# Exploring a minibinder's interface with the ribonuclease P protein

The surface this binder covers on the ribonuclease P protein component from Bacteroidota spans helices, strands and loops. It combines a hydrophobic patch with many positively charged lysines and arginines.

Target sequence: MAKQFTLGKKERLKSRKLIGQLFEHGKKMVVAPYRILYLLSGPVEHPSLVFGTGVSVKNFKKAVDRNRVKRLTREAYRLQKKELEEKIKKSKSQLSVFFIYTGKELPEYDEVYKQTGTALKKLEKLTVS

The 91-residue minibinder meets this surface mainly through its first two helices.

Starting sequence: EEEEEEEEEDIEIFLDMLRDMIDDDGGSPVSIDELADFIVKLFRRLGLKVDPSKVKKKLKNFPNFTANSYESLKTIVRKIVKKAREENEEQ

The two are predicted to dock like this:
């Protein structure tokens, strides 16, 4: 059941295109321990908020550790994304974000939750200007 | 020197994003064409002049290259950026 989500679907192909645009044109923001790339576009006909997350590979050589951190970040994002998502829809915008964890140690979830929330609030302020 | 630190940061971000794409379950392997496109985007972000066809040729000329081996990707990306920097400085 939980393994039914695959990244080889339409979302994955769409994500690769958005990842490329995000990397080429995205702006950088730091909310330690996260480095965040973001790209705000608009107005668009179909507003969307697209999220990805990664881990500094130089700090985490084991896939299991990288997957653990990414899971914590995704959960924290999922629980806190609603206000940003609503603002993106109201402004008819497209926002792509990619959170990169740059800490050297596995984080505590409380830190991940707090800092993810801080980052999302900063992104909300950018969408109103 | 400050530009070199910013360049290294951007290269590391690029490699971290590539790692994530490779790690994703159910994703297609990154093709040589897709990798070339991403590297061209890296060059544009770094402010390096680039000929996309030359990037693709350089990728095809690397022995034992595989788009799904992070070690190979890290090595080839760093070599391609170093070479491009040298070519841009010679002009």
């Amino acid at each position: 059941m939980a393994k039914q989500f695959t990244l080889g679907k339409k979302e994955r192909l769409k994500s690769r295109k958005l990842i490329g645009q995000l990397f080429e044109h995205g702006k950088k923001m730091v909310v330690a321990p996260y480095r965040i790339l973001y790209l705000l576009s608009g107005p668009v006909e179909h507003p969307s908020l697209v999220f990805g997350t990664g881990v500094s590979v130089k700090n985490f050589k084991k896939a299991v550790d990288r997957n653990r951190v990414k899971r914590l970040t995704r959960e924290a994002y999922r629980l806190q994304k609603k206000e940003l998502e609503e603002k993106i829809k109201k402004s008819k915008s497209q926002l792509s974000v990619f959170f990169i964890y740059t800490g050297k140690e596995l984080p505590e979830y409380d830190e991940v939750y707090k800092q993810t929330g801080t980052a999302l609030k900063k992104l909300e302020k950018l969408t109103v200007s | 020197e400050e530009e070199e630190e910013e360049e290294e940061e951007d290269i590391e971000i690029f490699l971290d994003m590539l790692r994530d794409m490779i790690d994703d379950d159910g994703g297609s392997p990154v093709s040589i064409d897709e990798l070339a496109d991403f590297i061209v985007k890296l060059f544009r972000r770094l402010g390096l002049k680039v000929d996309p066809s030359k990037v693709k040729k350089k990728l095809k000329n690397f022995p034992n290259f595989t788009a799904n081996s992070y070690e190979s990707l890290k090595t080839i990306v760093r070599k391609i950026v170093k070479k491009a920097r040298e070519e841009n400085e010679e002009q």

All structures and outcomes here are computed predictions about the interface, not measurements. Each round makes one or two replacements in the best binder so far, called the reference.

## Round 1: leucine 42 to alanine

With alanine at binder position 42, the modelled complex appears far less stable than the reference. Leu42, in helix 2, rests against the target's Phe23, which the shorter alanine hardly reaches. The binder's Ile13 also loses that ring, suggesting that the surrounding hydrophobic cluster loosens. Leucine stays.

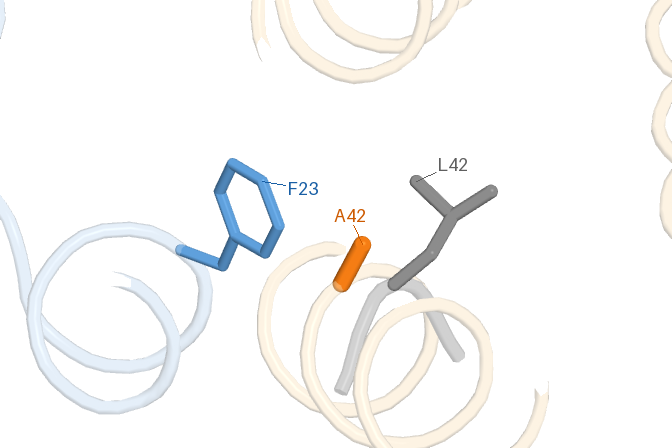
Leucine 42 to alanine beside target Phe23, with the old side chain gray, the new one orange and the target's residues blue. Dashes in these pictures mark polar contacts in a single prediction; the text goes by what most predictions agree on, which may be fewer bonds.

## Round 2: isoleucine 13 to leucine, aspartate 23 to asparagine

Against the reference, this variant loses on predicted affinity. In helix 1, Ile13 touches the target's Phe23, Lys28, Arg35, Leu37 and Ile100; leucine, branched differently, keeps only the last two. Neutral Asn23 gives up a salt bridge to target Arg66. Either loss could matter, and both replacements are dropped.

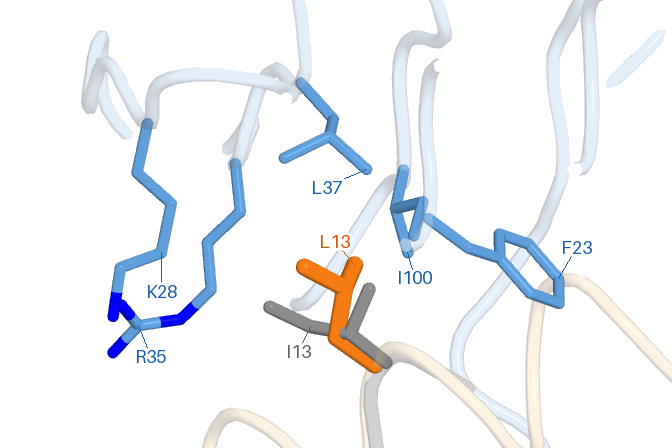
Isoleucine 13 to leucine among target Phe23, Lys28, Arg35, Leu37 and Ile100.

## Round 3: aspartate 16 to serine, aspartate 20 to leucine

With these helix 1 replacements, predicted binding holds steady. Ser16 hydrogen-bonds to the target backbone at Val55 instead of Val57. Leu20 trades a salt bridge with target Lys70 for hydrophobic contact with target Leu13 and Ile19. Gains and losses may cancel, and the reference stands.

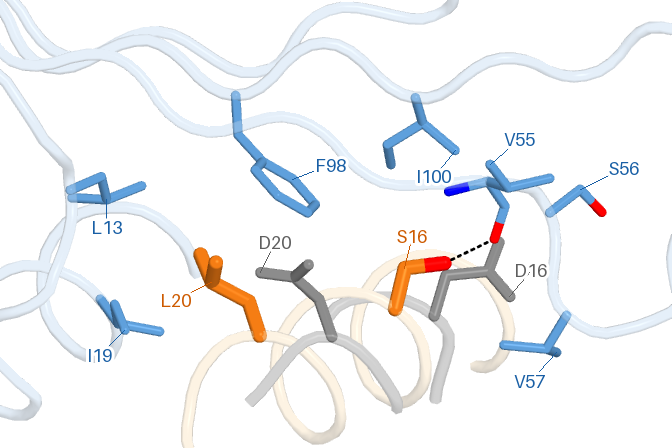
Aspartate 16 to serine and aspartate 20 to leucine, near target Leu13, Ile19, Val55 and Val57.

## Round 4: glutamate 34 to isoleucine

The Ile34 variant is predicted to perform better against the target and becomes the reference. This helix 2 position exchanges a salt bridge with target Arg16 for packing against the same residue, while binder Tyr70 gains contact with target Lys58. Arginine has a hydrocarbon stem, and covering it may be worth more than an exposed charge pair.

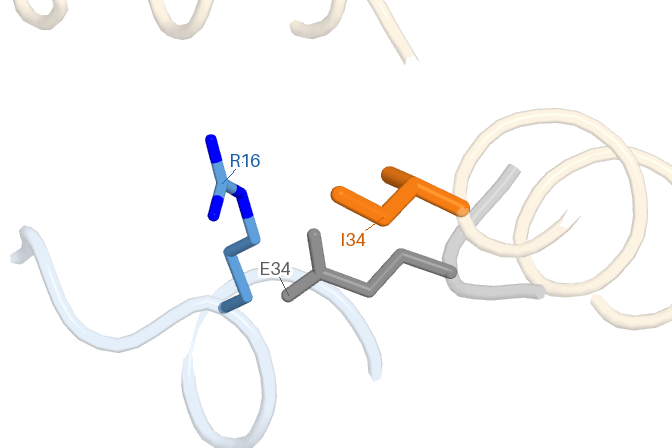
Glutamate 34 to isoleucine beside target Arg16.

## Round 5: aspartate 16 to tyrosine, isoleucine 76 to alanine

Compared with the reference, this pair gives weaker predicted binding and is discarded. Tyr16 reaches target Phe98 and hydrogen-bonds to Ser56, but loses aspartate's bond to the Val57 backbone. Binder Arg19 also leaves that valine, so the ring may disturb its neighbours. Position 76, in helix 4, has no lasting target contact either way, though it could affect folding.

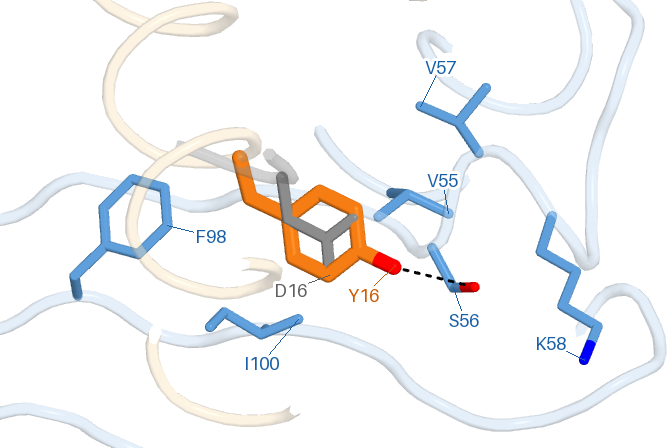
Aspartate 16 to tyrosine near target Ser56, Val57, Phe98 and Ile100.

## Round 6: aspartate 20 to serine, arginine 45 to asparagine

Introduced together, these replacements greatly impair predicted binding and are set aside. Ser20 swaps the salt bridge with target Lys70 for a hydrogen bond to the target's Thr53 backbone. In helix 2, Asn45 keeps arginine's bonds to the target backbone at Phe23 and Gly26, but no longer lies against Phe23. This round alone cannot separate their effects.

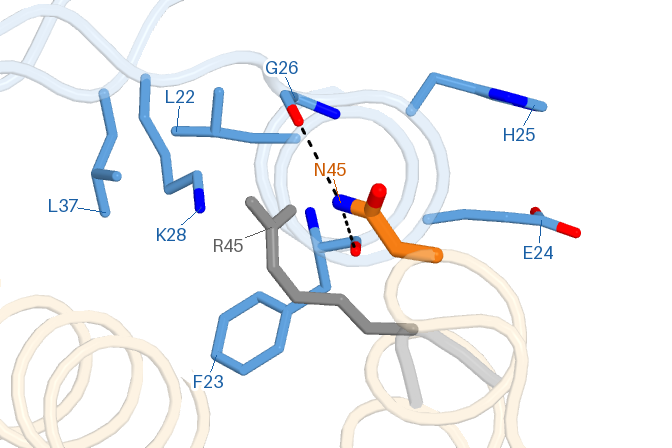
Arginine 45 to asparagine near target Phe23, Glu24 and Gly26.

## Round 7: phenylalanine 14 to methionine, methionine 21 to tyrosine

Carrying these helix 1 replacements, the modelled complex appears more stable than the reference. Flexible Met14 preserves contact with target Phe23. Tyr21 retains target Ile19 and adds Arg16, which now pairs with binder Asp37 and parts from binder Ile34. An aromatic ring suits arginine's flat end, but either replacement could supply the gain. Both carry forward.

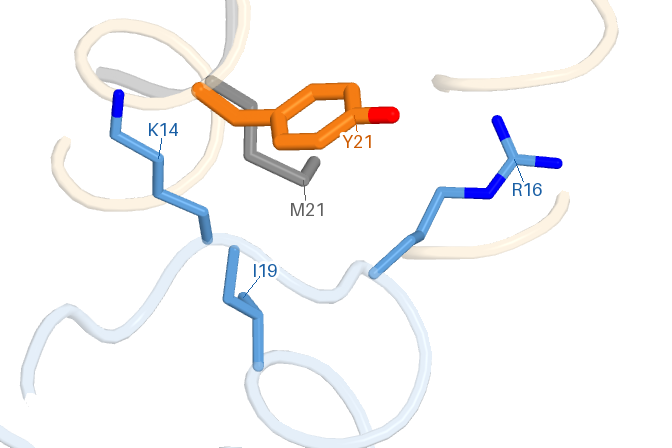
Methionine 21 to tyrosine near target Lys14, Arg16 and Ile19.

## Round 8: glutamate 71 to aspartate

The Asp71 variant ties with the reference on predicted affinity. Both acids form a salt bridge from helix 4 to target Lys61, whose flexibility probably absorbs the difference in length. Glutamate stays.

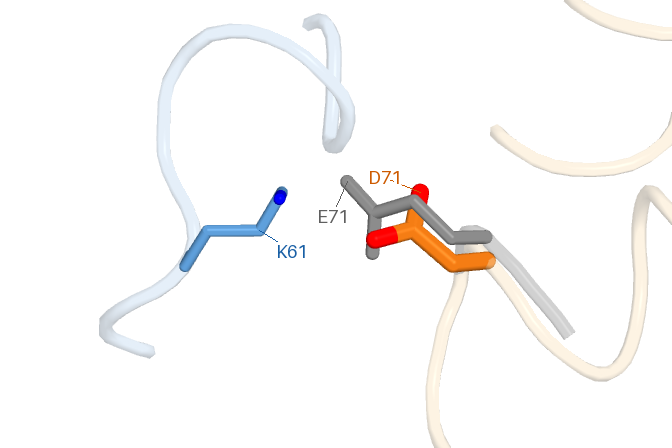
Glutamate 71 to aspartate beside target Lys61.

## Round 9: arginine 45 to asparagine

With Asn45 alone, predicted binding weakens sharply. It still bonds to the target's Phe23 backbone, but loses the Gly26 bond and the packing against Phe23. Binder Ile13 also loses that phenylalanine. Arginine's reach seems valuable despite the like charge of nearby target Lys28, so its removal could explain round 6. Arginine stays.

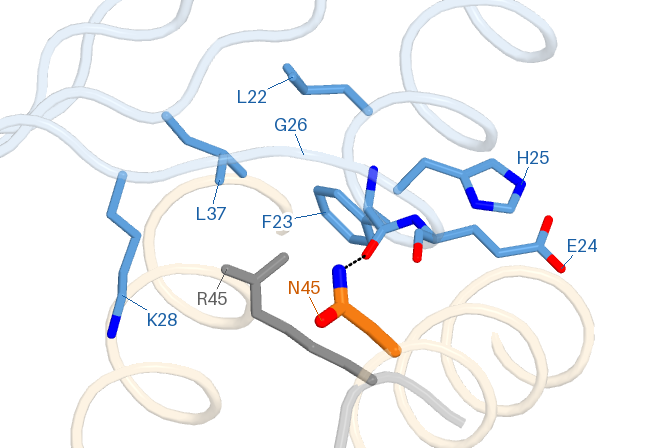
Arginine 45 to asparagine near target Phe23, Gly26 and Lys28.

## Round 10: aspartate 10 to phenylalanine, glutamate 12 to tyrosine

This variant is predicted to perform far worse than the reference. The new helix 1 rings touch target Phe23 and Lys58, respectively, but salt bridges to target Lys28 and Lys58 disappear. Packing seems a poor substitute for charge pairing at one or both sites, and the acids remain.

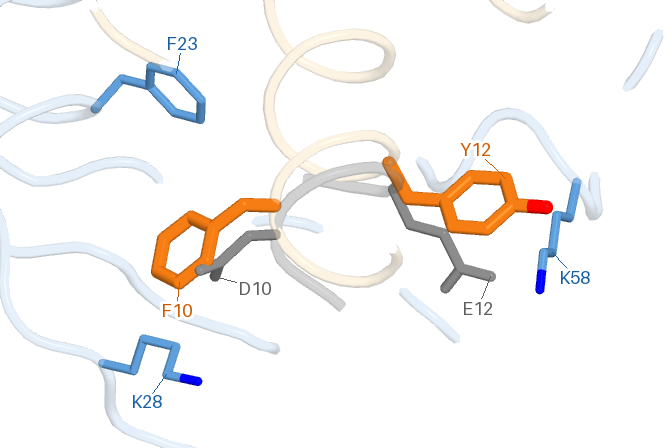
Aspartate 10 to phenylalanine and glutamate 12 to tyrosine, near target Phe23, Lys28 and Lys58.

## Round 11: aspartate 20 to serine, isoleucine 22 to lysine

Set against the reference, this pair gives stronger predicted binding and carries forward. Ser20 replaces the salt bridge to target Lys70 with hydrogen bonds from its own side chain and backbone, and also bonds to the target's Thr53 backbone. A small hydroxyl may fit well here. Position 22, also in helix 1, makes no persistent target contact before or after, but an indirect contribution remains possible.

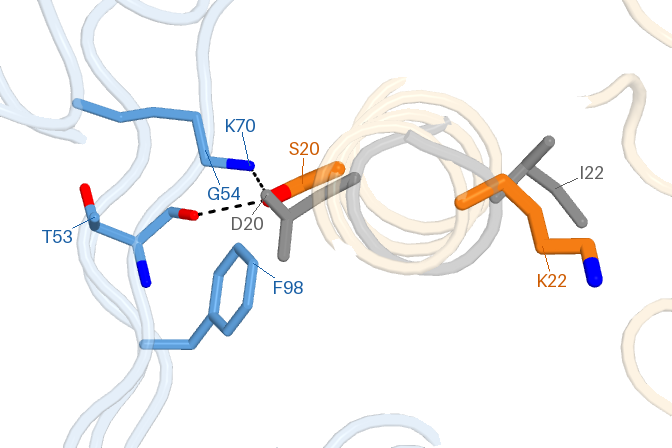
Aspartate 20 to serine and isoleucine 22 to lysine, with target Thr53, Gly54, Lys70 and Phe98.

## Round 12: glutamate 9 to aspartate

Introduced into helix 1, Asp9 has no appreciable effect on predicted binding. The shorter acid keeps the salt bridge to target Arg35 and loses the one to Lys28, which neighbouring binder acids may already satisfy. Glutamate stays.

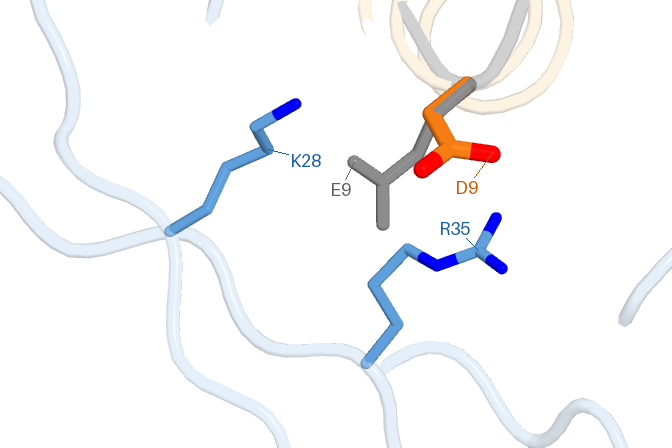
Glutamate 9 to aspartate near target Lys28 and Arg35.

## Round 13: methionine 14 to phenylalanine, aspartate 16 to tyrosine

Carrying both rings, the modelled complex appears far less stable than the reference. Phe14 touches target Phe23, as methionine does. Tyr16 again forfeits the bond to the target's Val57 backbone, and binder Ser20 loses its bond to target Thr53. Bulk at 16 is a plausible cause, though Phe14 may contribute. Neither is kept.

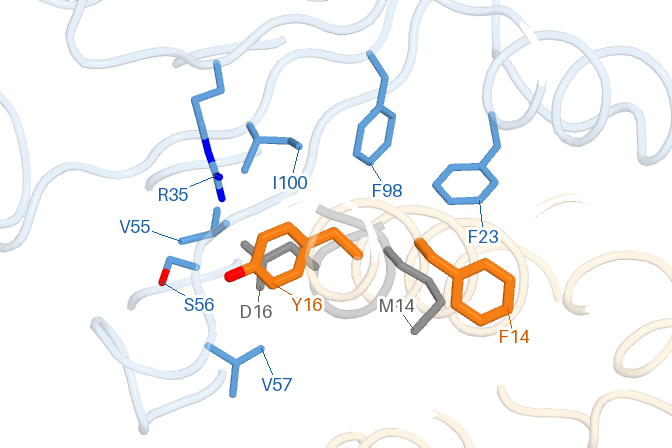
Methionine 14 to phenylalanine and aspartate 16 to tyrosine, near target Phe23, Ser56, Val57 and Phe98.

## Round 14: methionine 14 to phenylalanine, tyrosine 70 to phenylalanine

Against the reference, this variant loses heavily on predicted affinity and is dropped. Position 14 still meets target Phe23. In helix 4, Phe70 lacks tyrosine's hydroxyl and keeps target Val57 but loses Lys58. Binder Met17 also leaves target Ile19, and binder Glu12 leaves target Arg35, hinting at a wider shift.

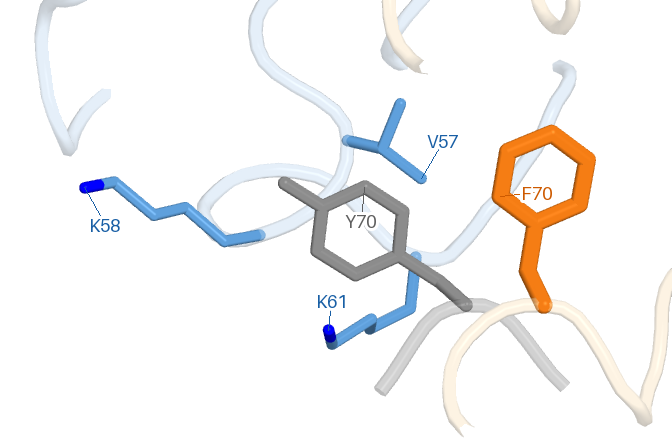
Tyrosine 70 to phenylalanine near target Val57, Lys58 and Lys61.

## Round 15: methionine 14 to phenylalanine, alanine 67 to isoleucine

With these replacements, predicted binding weakens, and the reference stands. Ile67, in helix 4, loses alanine's contact with target Lys61. Phe14 keeps target Phe23, but binder Phe38 loses it. Each pairing that restores Phe14 has fared worse, suggesting that methionine fits better, though none isolates it.

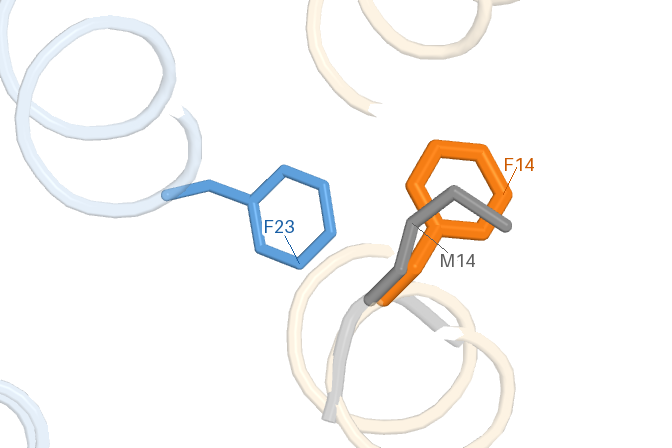
Methionine 14 to phenylalanine beside target Phe23.

## Round 16: leucine 35 to isoleucine, tyrosine 70 to phenylalanine

This variant is predicted to perform on par with the reference and is not adopted. Neither residue at 35, in helix 2, consistently touches the target, while Phe70 now keeps both target Val57 and Lys58. The hydroxyl looks dispensable, which points toward Phe14 as the problem in round 14.

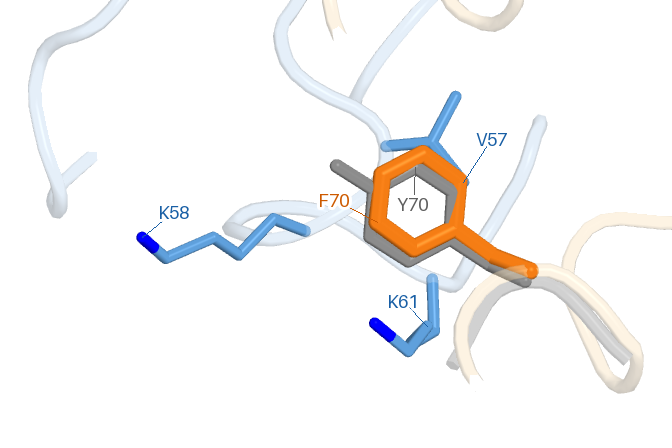
Tyrosine 70 to phenylalanine with target Val57, Lys58 and Lys61.

## Round 17: glutamate 9 to aspartate, arginine 45 to asparagine

Next to the reference, this pair gives weaker predicted binding and is discarded. Asp9 again bridges only to target Arg35, and Asn45 keeps only its bond to the target's Phe23 backbone. Since Asp9 alone changes little, losing arginine is the likelier cause.

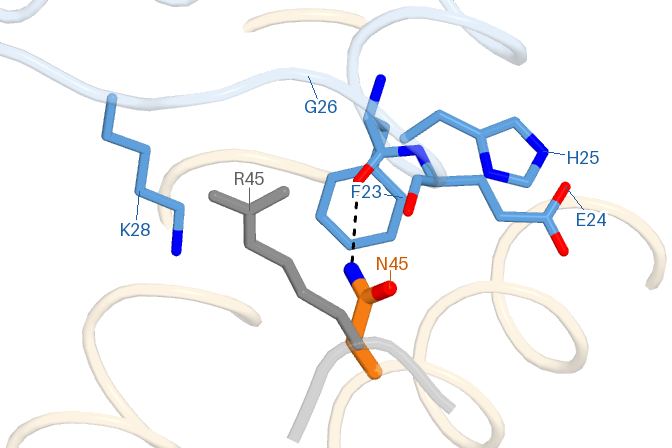
Arginine 45 to asparagine with target Phe23, Gly26 and Lys28.

## Round 18: arginine 45 to tryptophan

Introduced into this binder, Trp45 severely impairs predicted binding. Arg45 lies against target Phe23 and bonds to the nearby backbone, but the tryptophan variant cannot be placed reliably, so no new contacts are available to explain the result. Arginine stays.

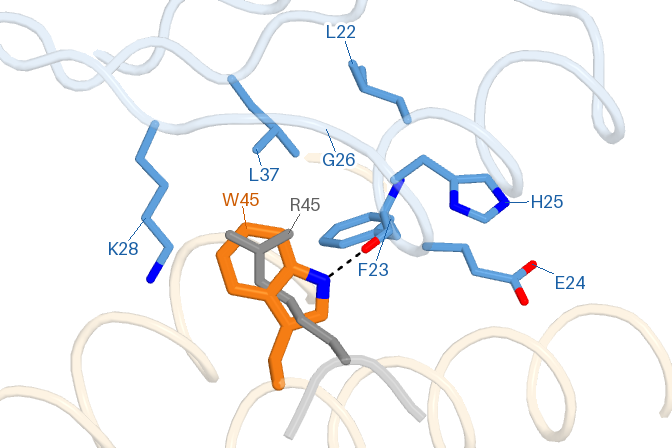
Arginine 45 to tryptophan with target Phe23, Glu24, Gly26 and Lys28.

## The resulting design

The best design is the reference from round 11, predicted to bind far better than the start. It carries phenylalanine 14 to methionine, aspartate 20 to serine, methionine 21 to tyrosine, isoleucine 22 to lysine and glutamate 34 to isoleucine.

Final sequence: EEEEEEEEEDIEIMLDMLRSYKDDDGGSPVSIDILADFIVKLFRRLGLKVDPSKVKKKLKNFPNFTANSYESLKTIVRKIVKKAREENEEQ

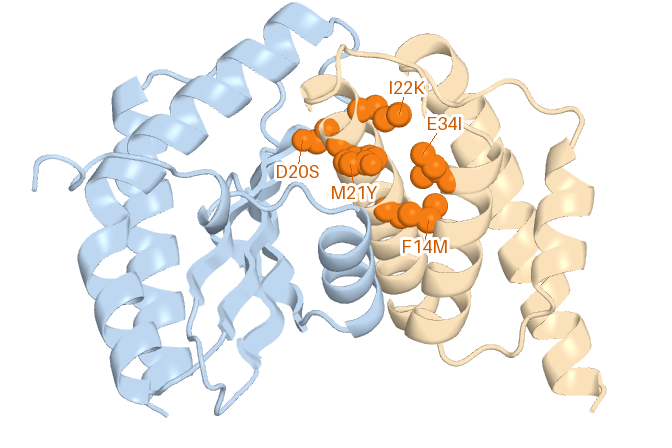
The final complex, with the target pale blue, the binder pale orange and side chains that differ from the start as orange spheres.

## What this target wants

The predictions favor enclosing target Phe23 with the binder's Ile13, Met14, Phe38 and Leu42, joined by a long Arg45 that also bonds to the target backbone. Near target Arg16, they favor packing from binder Ile34 and probably Tyr21, which is tested only alongside Met14.

Along helix 1, they favor compact hydrogen-bonding residues, Asp16 and Ser20, although serine at 16 with leucine at 20 is tolerated. Acids at binder positions 10 and 12 complement the target's lysines, while either acid serves at 9 and 71, and either phenylalanine or tyrosine appears acceptable at 70.

The clearest changes to avoid, by these predictions, are alanine at 42 and asparagine or tryptophan at 45. Paired replacements also argue against tyrosine at 16, a return to phenylalanine at 14, and exchanging both acids at 10 and 12 for aromatic rings.